The surface this nanobody covers on a bacterial glycosyltransferase is formed by helical segments and neighboring loops, and it mixes hydrophobic side chains with histidines and charged groups.

Target sequence: MNKDVIKVFIGYDPVESIAWHAMTSSIYEKSTRPVAIIPVNIRNLKGIFTRDRDPKQSNEFSITRFLVPYLCGYEGFAIFFDCDMLLRVDIAEIFDVLDQQPKKALYVVKHTYEPRNDIKYLNTVQYKYPRKNWSSVVLWDCGHKKNHILTSDFVNHASPMDLHRFTWLDDDEIGELDVRWNWLVGEYDSPPNDVKNIHWTVGGPYFDEYKNSDFSDEWFSQKDRFNFCQQRPKS

Starting nanobody: QLQLVESGGGLVQAGGSMRLSCAASGTIDYLDMGWHRQAPGKQRELVAKIQLSFIKYDDSVKGRFTISRDNTKNTVYLQMNSLKVEDTAVYYCAATQGGPGGKTYWGQGTQVTVSS

Backbone model:
Amino acid sequence: MNKDVIKVFIGYDPVESIAWHAMTSSIYEKSTRPVAIIPVNIRNLKGIFTRDRDPKQSNEFSITRFLVPYLCGYEGFAIFFDCDMLLRVDIAEIFDVLDQQPKKALYVVKHTYEPRNDIKYLNTVQYKYPRKNWSSVVLWDCGHKKNHILTSDFVNHASPMDLHRFTWLDDDEIGELDVRWNWLVGEYDSPPNDVKNIHWTVGGPYFDEYKNSDFSDEWFSQKDRFNFCQQRPKS
Amino acid sequence: QLQLVESGGGLVQAGGSMRLSCAASGTIDYLDMGWHRQAPGKQRELVAKIQLSFIKYDDSVKGRFTISRDNTKNTVYLQMNSLKVEDTAVYYCAATQGGPGGKTYWGQGTQVTVSS
């Protein structure tokens, strides 16, 4: 793939399919560069991902998100997002971190919050563990040699703890994104005006009980834009 | 090029114990490391593998064999307890490197003979 094309992988779960489409729309509307947007959908990974769902998983892409370096052939940069997000800026801005923090295996927002909620959307239990929500936005250097461990076989058998805590990397190989790239609605208060990527980590505004969450108007505005179809004028 | 050298094989009585070692010429920290065995006239089969915290055993050795590693010595071990005559084989250490151009490196093997 041409190095000018930004590769974006967005987790897909059918229980909130509309979220995937809204996030996708928010990305291609604002990008100054060509984007290739690929669903991380377990149904597209037959023969690659064979693992049974752990009851502790909050979504269908909890583990498959770690296949991104493999799917990219261990070459170039790629970005993973959860689907319950909305991008407010040009996605190309994420690469600015490379000037300040060269040669990391990946870049994440290093959250340190204590979860406020025991229950998430669709009554999914929220578990407390180190490095929570670090893996929901990941800028990958897919060619970094340490990421070669992320084979199909390894991702099928590795513990969720090893994957979500990035235990194959030393701490200095994990880069840091500004919190504005992964702003946790429902966990963080007083959002800055310049949030770049909104994350409804407790439940998206498309669920009835979360429809008045911070930034909900922006999500519904995005939905209206991708639902548009020019109609023939009545004569 | 990664080189692997096995040691610790030999003759042992049924019910006995033996520990195999595999010294690597370079870092093994994140490699898929494993032990395979090949009995006369049979195909080489996986005995045990270890990668990061993931460990897998063949059903025939589960509970009797333990794979471990010491990354500071670039060495992988196979502790074999309650040995049976059917465990007689040449035991090979293997290291598999992921990513582009990844391949499996094999040791020369060490003979384990279990006598009744």

Numbering is sequential along each chain and follows no antibody scheme. All structures and changes in binding described here are computed predictions, not measurements.

At the start, the binder's CDR2 loop lies across target I149, F154, H157, D162 and W168. CDR1 reaches target K146, and CDR3 meets target Y74 and H148. Each design is made from, and compared with, the best so far, called the parent sequence.

## Design 1

Q: Binder Q51, in CDR2, rests against target I149 and F154. What does Q51F do?

A: It is predicted to be severely damaging, and the parent sequence stays. No reliable bound arrangement emerges. Although both target neighbors are hydrophobic, a rigid ring may not fit where glutamine does.

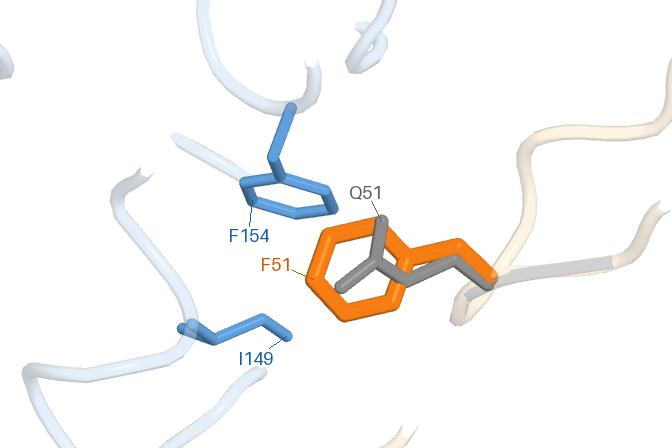
Q51F is overlaid on the parent's pose, with the old side chain in gray, the new one in orange, and target I149 and F154 in blue. In every panel, a dashed line is a polar contact in that particular model; only those that persist from model to model count as bonds in the text.

## Design 2

Q: Binder F54, in CDR2, leans on target H157. How does F54Y, which adds a hydroxyl, compare?

A: Predicted affinity is higher, and F54Y enters the parent sequence. Y54 hydrogen-bonds to target D153 and H157 while lying against both and against F154. The gain probably comes from keeping the aromatic contact while engaging more of this helix.

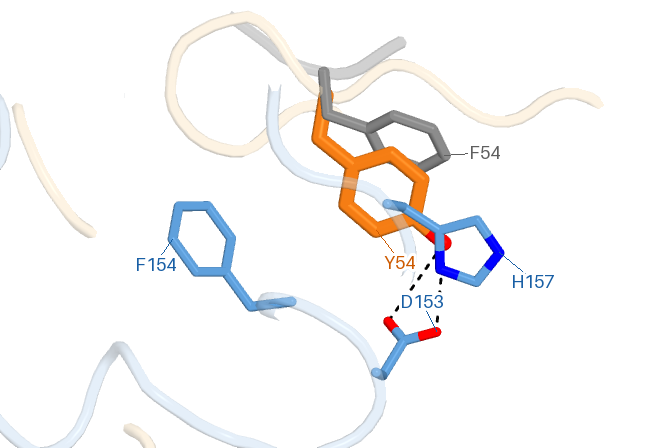
F54Y is shown with target D153, F154 and H157.

## Design 3

Q: In the binder's CDR2, Q51 and L52 both touch target I149 and F154, and L52 also reaches D162 and W168. What follows from Q51L with L52S?

A: The design ranks far worse and is dropped. It cannot be placed on the target with confidence. Serine plausibly leaves the hydrophobic patch poorly covered, but its effect cannot be separated from that of Q51L.

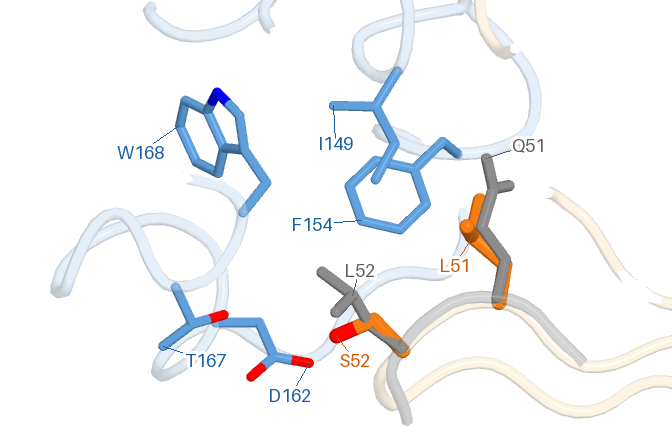
Q51L and L52S are overlaid on the parent's pose near target I149, F154, D162 and W168.

## Design 4

Q: Binder S53, in CDR2, hydrogen-bonds to target D162. How does S53R, bringing a positive charge toward that acid, fare?

A: Predicted affinity is much lower, so S53 stays. The binding geometry becomes uncertain. Arginine could form a salt bridge in principle, but it may be too long for a gap that serine already spans.

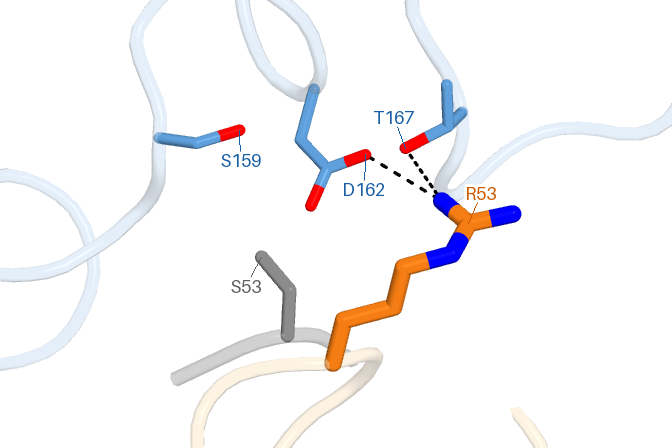
S53R appears beside target S159, D162 and T167.

## Design 5

Q: Binder Y54 hydrogen-bonds to target D153 and H157, while G99 in CDR3 only grazes target Y74 and H148. What is the effect of Y54H with G99Y?

A: The pair is predicted to be highly damaging and is not kept. No dependable complex is modelled. Histidine offers less ring surface, and tyrosine may crowd the CDR3 loop, so either could be responsible.

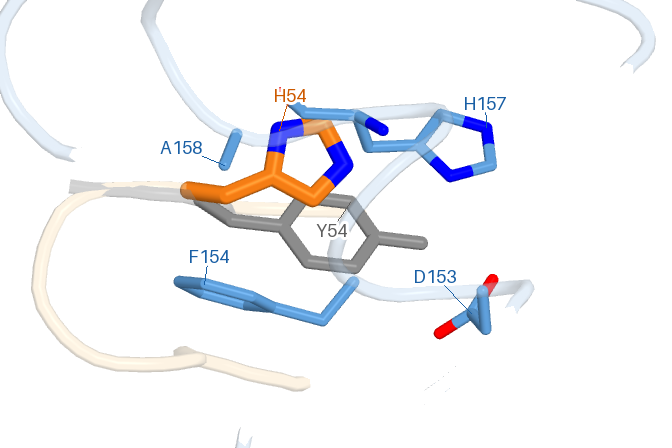
Y54H is overlaid on the parent's pose beside target D153, F154 and H157.

## Design 6

Q: Binder P100, in CDR3, sits against target Y74 and H148. What happens with P100N?

A: This design ranks far worse, and proline is retained. N100 makes only glancing contact with those two residues. Proline's ring probably supplies both a nonpolar face and stiffness in a glycine-rich loop, neither of which asparagine matches.

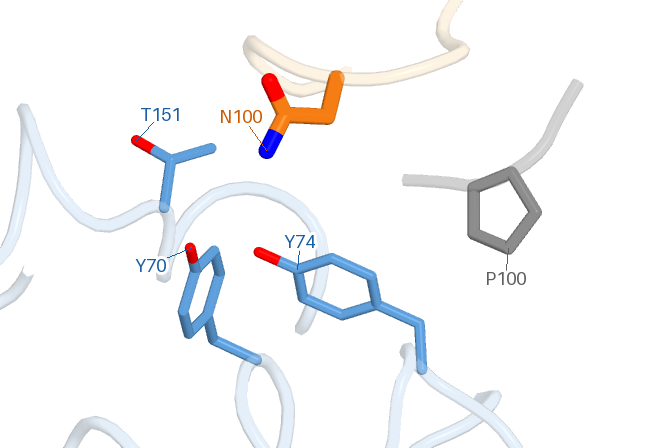
P100N is shown near target Y70, Y74 and T151, with the parent overlaid on the new pose.

## Design 7

Q: Binder L52 contacts target I149, F154, D162 and W168, and binder P100 contacts target Y74 and H148. How does L52V combine with P100N?

A: Predicted affinity is far lower, and neither substitution is kept. The model finds no trustworthy placement. Valine shortens the reach toward the hydrophobic patch, but P100N alone is already costly, so little can be inferred about L52V.

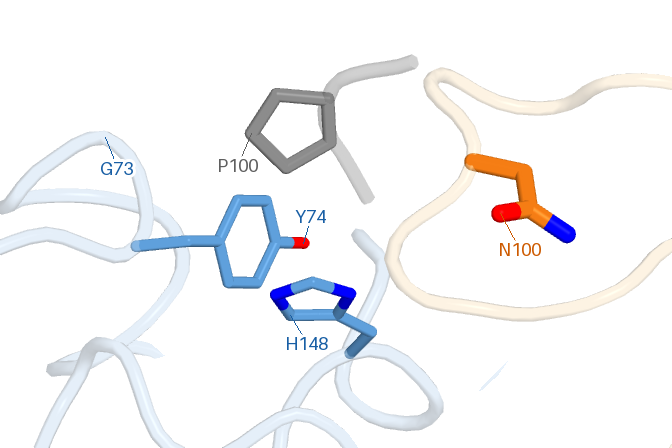
P100N is overlaid on the parent's pose near target G73, Y74 and H148.

## Design 8

Q: Binder S53 hydrogen-bonds to target D162, and the backbone of binder G98, in CDR3, hydrogen-bonds to target H148. What do S53Y and G98I do together?

A: They are predicted to be strongly damaging and are discarded. With no credible bound structure, the cause stays open. Both put bulk where a small residue approaches the target closely, which suggests crowding.

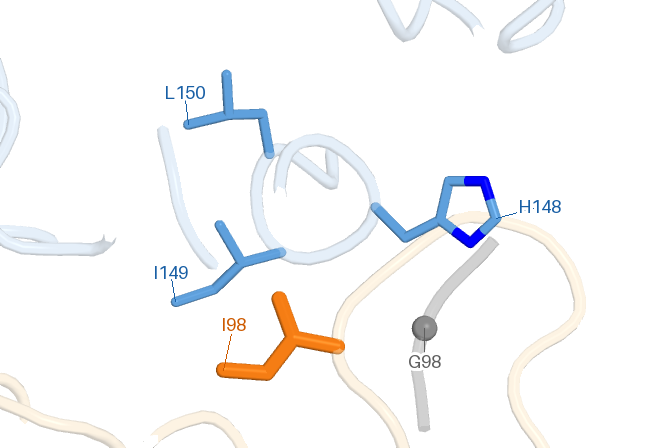
G98I is overlaid on the parent's pose beside target H148, I149 and L150.

## Design 9

Q: Binder D32, in CDR1, has no consistent target contact in the parent sequence, while G98 bonds through its backbone to target H148. Where does D32W with G98A rank?

A: It ranks far worse, leaving the parent sequence unchanged. The binder's position is poorly defined, so contacts offer no explanation. Tryptophan is the larger change and might disturb nearby loops, but this design does not isolate it.

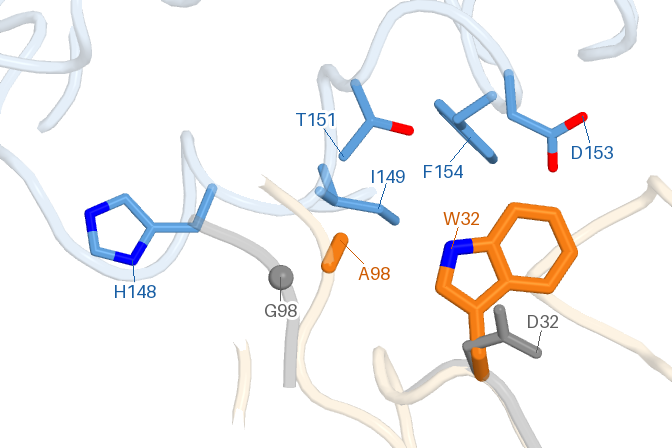
D32W and G98A are overlaid on the parent's pose near target H148, I149, T151, D153 and F154.

## Design 10

Q: Binder L52 covers the patch around target F154 and W168, and binder P100 meets target Y74 and H148. What comes of L52I with P100L, which keeps both positions nonpolar?

A: Predicted affinity is much lower, and both are set aside. No convincing binding mode appears. Hydrophobicity alone seems insufficient: isoleucine branches closer to the backbone than leucine, and leucine lacks proline's ring. Either difference could matter.

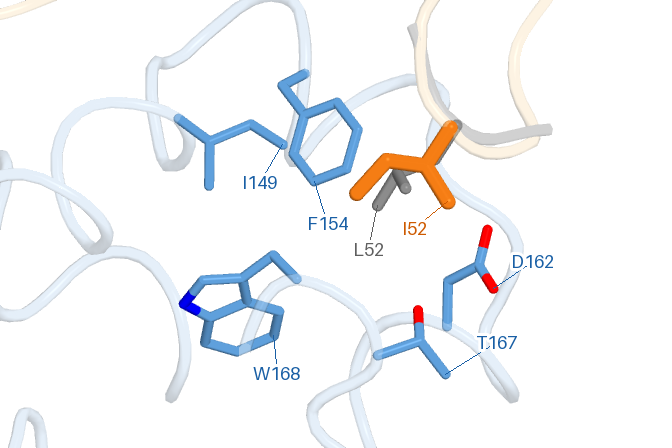
L52I is overlaid on the parent's pose among target I149, F154, D162 and W168.

## Design 11

Q: What happens when P100A replaces the binder's proline against target Y74 and H148 with a small nonpolar residue?

A: The substitution is predicted to be very damaging, so P100 remains. A100 holds no lasting contact with the target. Since polar asparagine and nonpolar alanine both lose ground, proline's shape or rigidity is probably what counts.

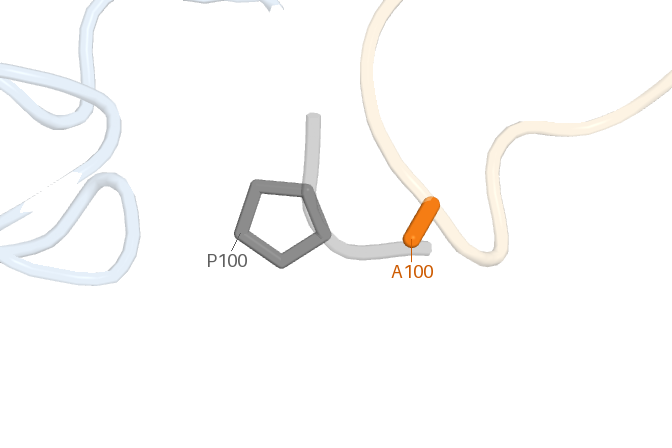
P100A is shown with the parent overlaid on the new pose.

## Design 12

Q: Binder Y30, in CDR1, touches target K146, and the binder's G98 backbone bonds to target H148. How does Y30L with G98A compare?

A: It ranks better and becomes the parent sequence. L30 keeps the K146 contact and also reaches target I149 and W168, while A98 preserves the backbone bond. Leucine plausibly extends the hydrophobic cover beside binder L52, although the gain belongs to the pair. Alanine can evidently be accommodated at 98, which casts suspicion on D32W in design 9.

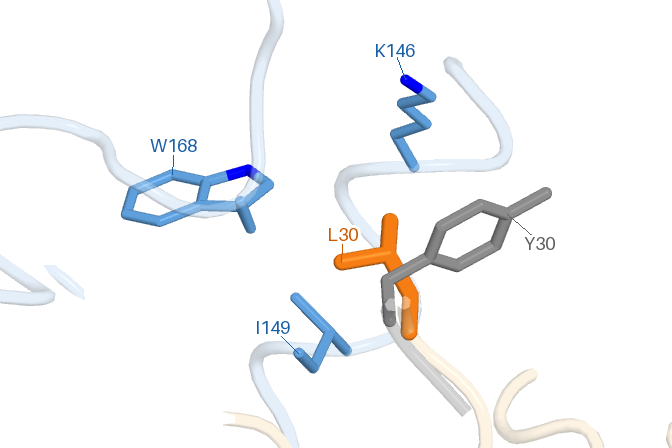
Y30L is shown with target K146, I149 and W168.

## Design 13

Q: Binder Q51 lies against target I149 and F154. What does Q51M, similar in length but nonpolar, do?

A: Predicted affinity is far lower, and glutamine stays. M51 touches the same two residues, but binder Y54 loses its contact with target F154. Taken with Q51F, this suggests that glutamine's polar amide helps arrange CDR2 in a way these hydrophobic replacements do not.

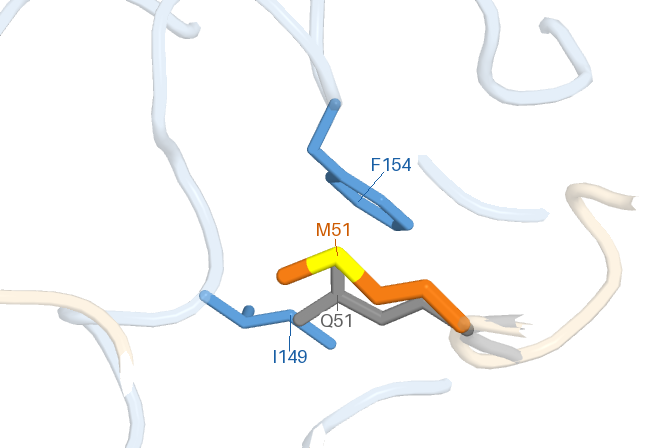
Q51M appears beside target I149 and F154.

## Design 14

Q: Binder Y54 hydrogen-bonds to target D153 and H157 and touches F154, while the binder's A98 backbone bonds to target H148. What results from Y54W with the reversal A98G?

A: The pair is predicted to be advantageous, and both substitutions are carried forward. W54 lies against target D153, F154 and H157 without tyrosine's hydrogen bonds, and G98 only brushes target H148 and T151. The broader ring may more than repay the lost bonds, though neither substitution is tested alone.

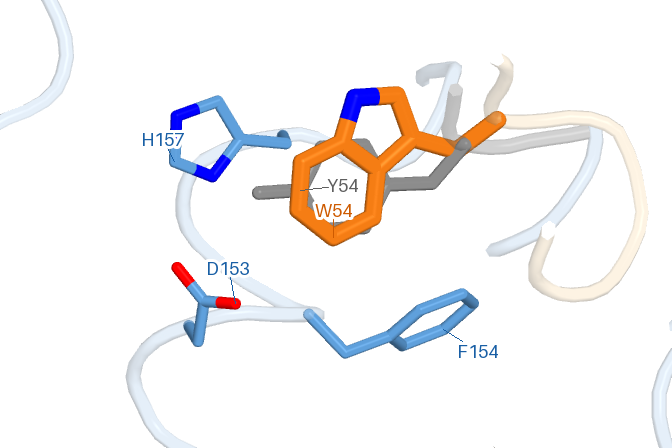
Y54W is shown with target D153, F154 and H157.

## Design 15

Q: Binder L30 and L52 share target I149 and W168, with L30 also touching K146 and L52 touching F154 and D162. How does L30G with L52F fare?

A: It ranks far worse, so both leucines remain. The complex cannot be modelled reliably. Glycine removes a packing side chain and phenylalanine may overfill the adjacent space, but their shares of the loss are unknown.

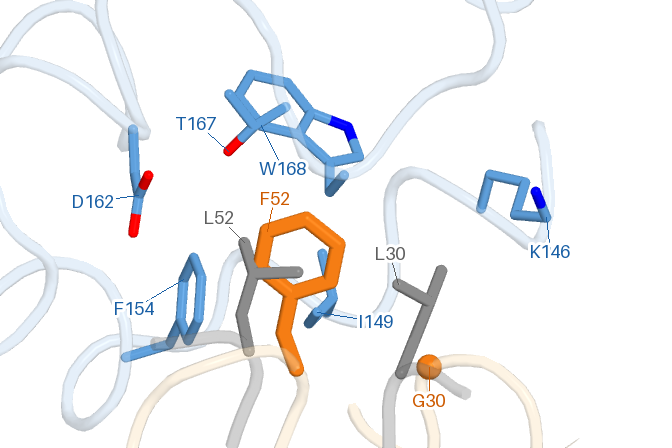
L30G and L52F appear with target K146, I149, F154, D162 and W168.

## Design 16

Q: Binder L52 rests on target I149, F154, D162 and W168, and binder S53 hydrogen-bonds to that same D162. What is the effect of L52N with S53N?

A: Predicted affinity is much lower, and the parent sequence stands. No well-defined complex results. A polar amide probably suits the hydrophobic patch poorly, and asparagine at 53 may miss serine's bonding geometry.

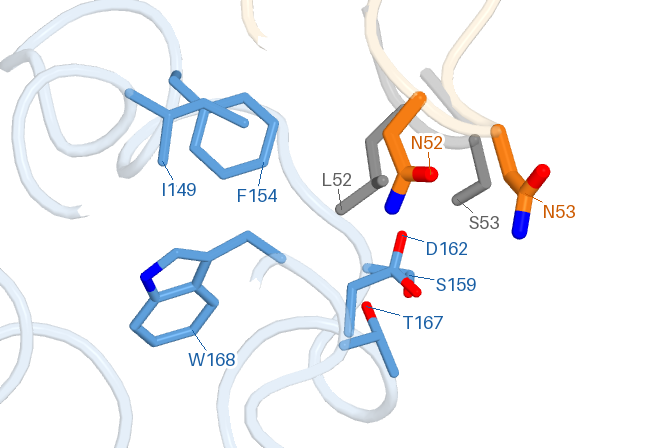
L52N and S53N are overlaid on the parent's pose near target I149, F154, D162 and W168.

## What this target wants from a binder

Design 14 is the best overall and ranks far better than the start, from which it differs by Y30L and F54W.

Final nanobody: QLQLVESGGGLVQAGGSMRLSCAASGTIDLLDMGWHRQAPGKQRELVAKIQLSWIKYDDSVKGRFTISRDNTKNTVYLQMNSLKVEDTAVYYCAATQGGPGGKTYWGQGTQVTVSS

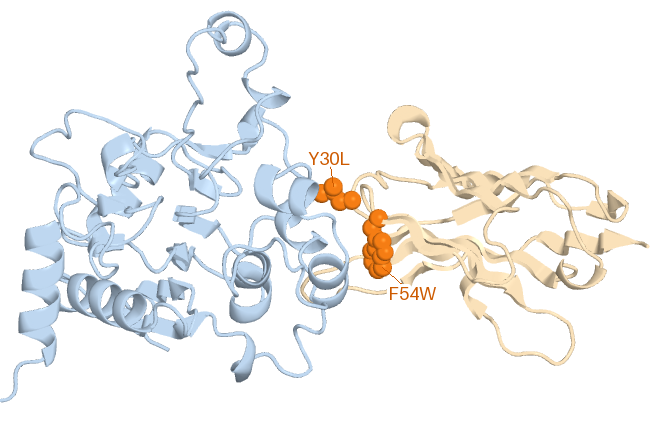
The final complex shows the target in pale blue and the binder in pale orange, with side chains that differ from the start as orange spheres.

The final interface is modelled with confidence and centers on CDR2. The predictions favor leucines at binder positions 30 and 52, together covering target I149, F154 and W168. At binder position 54 they favor a large aromatic ring along target D153, F154 and H157, with tryptophan in the best design.

They also favor keeping binder Q51 against target I149 and F154, a small hydrogen-bonding serine at 53 for target D162, and proline at 100 against target Y74 and H148. Glycine and alanine both appear at binder position 98 in improved designs. Binder D32 remains near the like-charged target D153, but no design tests that position alone.

The predictions argue against hydrophobic replacements for binder Q51, bulky side chains at 53, and loss of P100. Every design that alters binder L52, or adds a large side chain at 32, 98 or 99, also ranks far worse, although those warnings rest on paired substitutions and are less certain.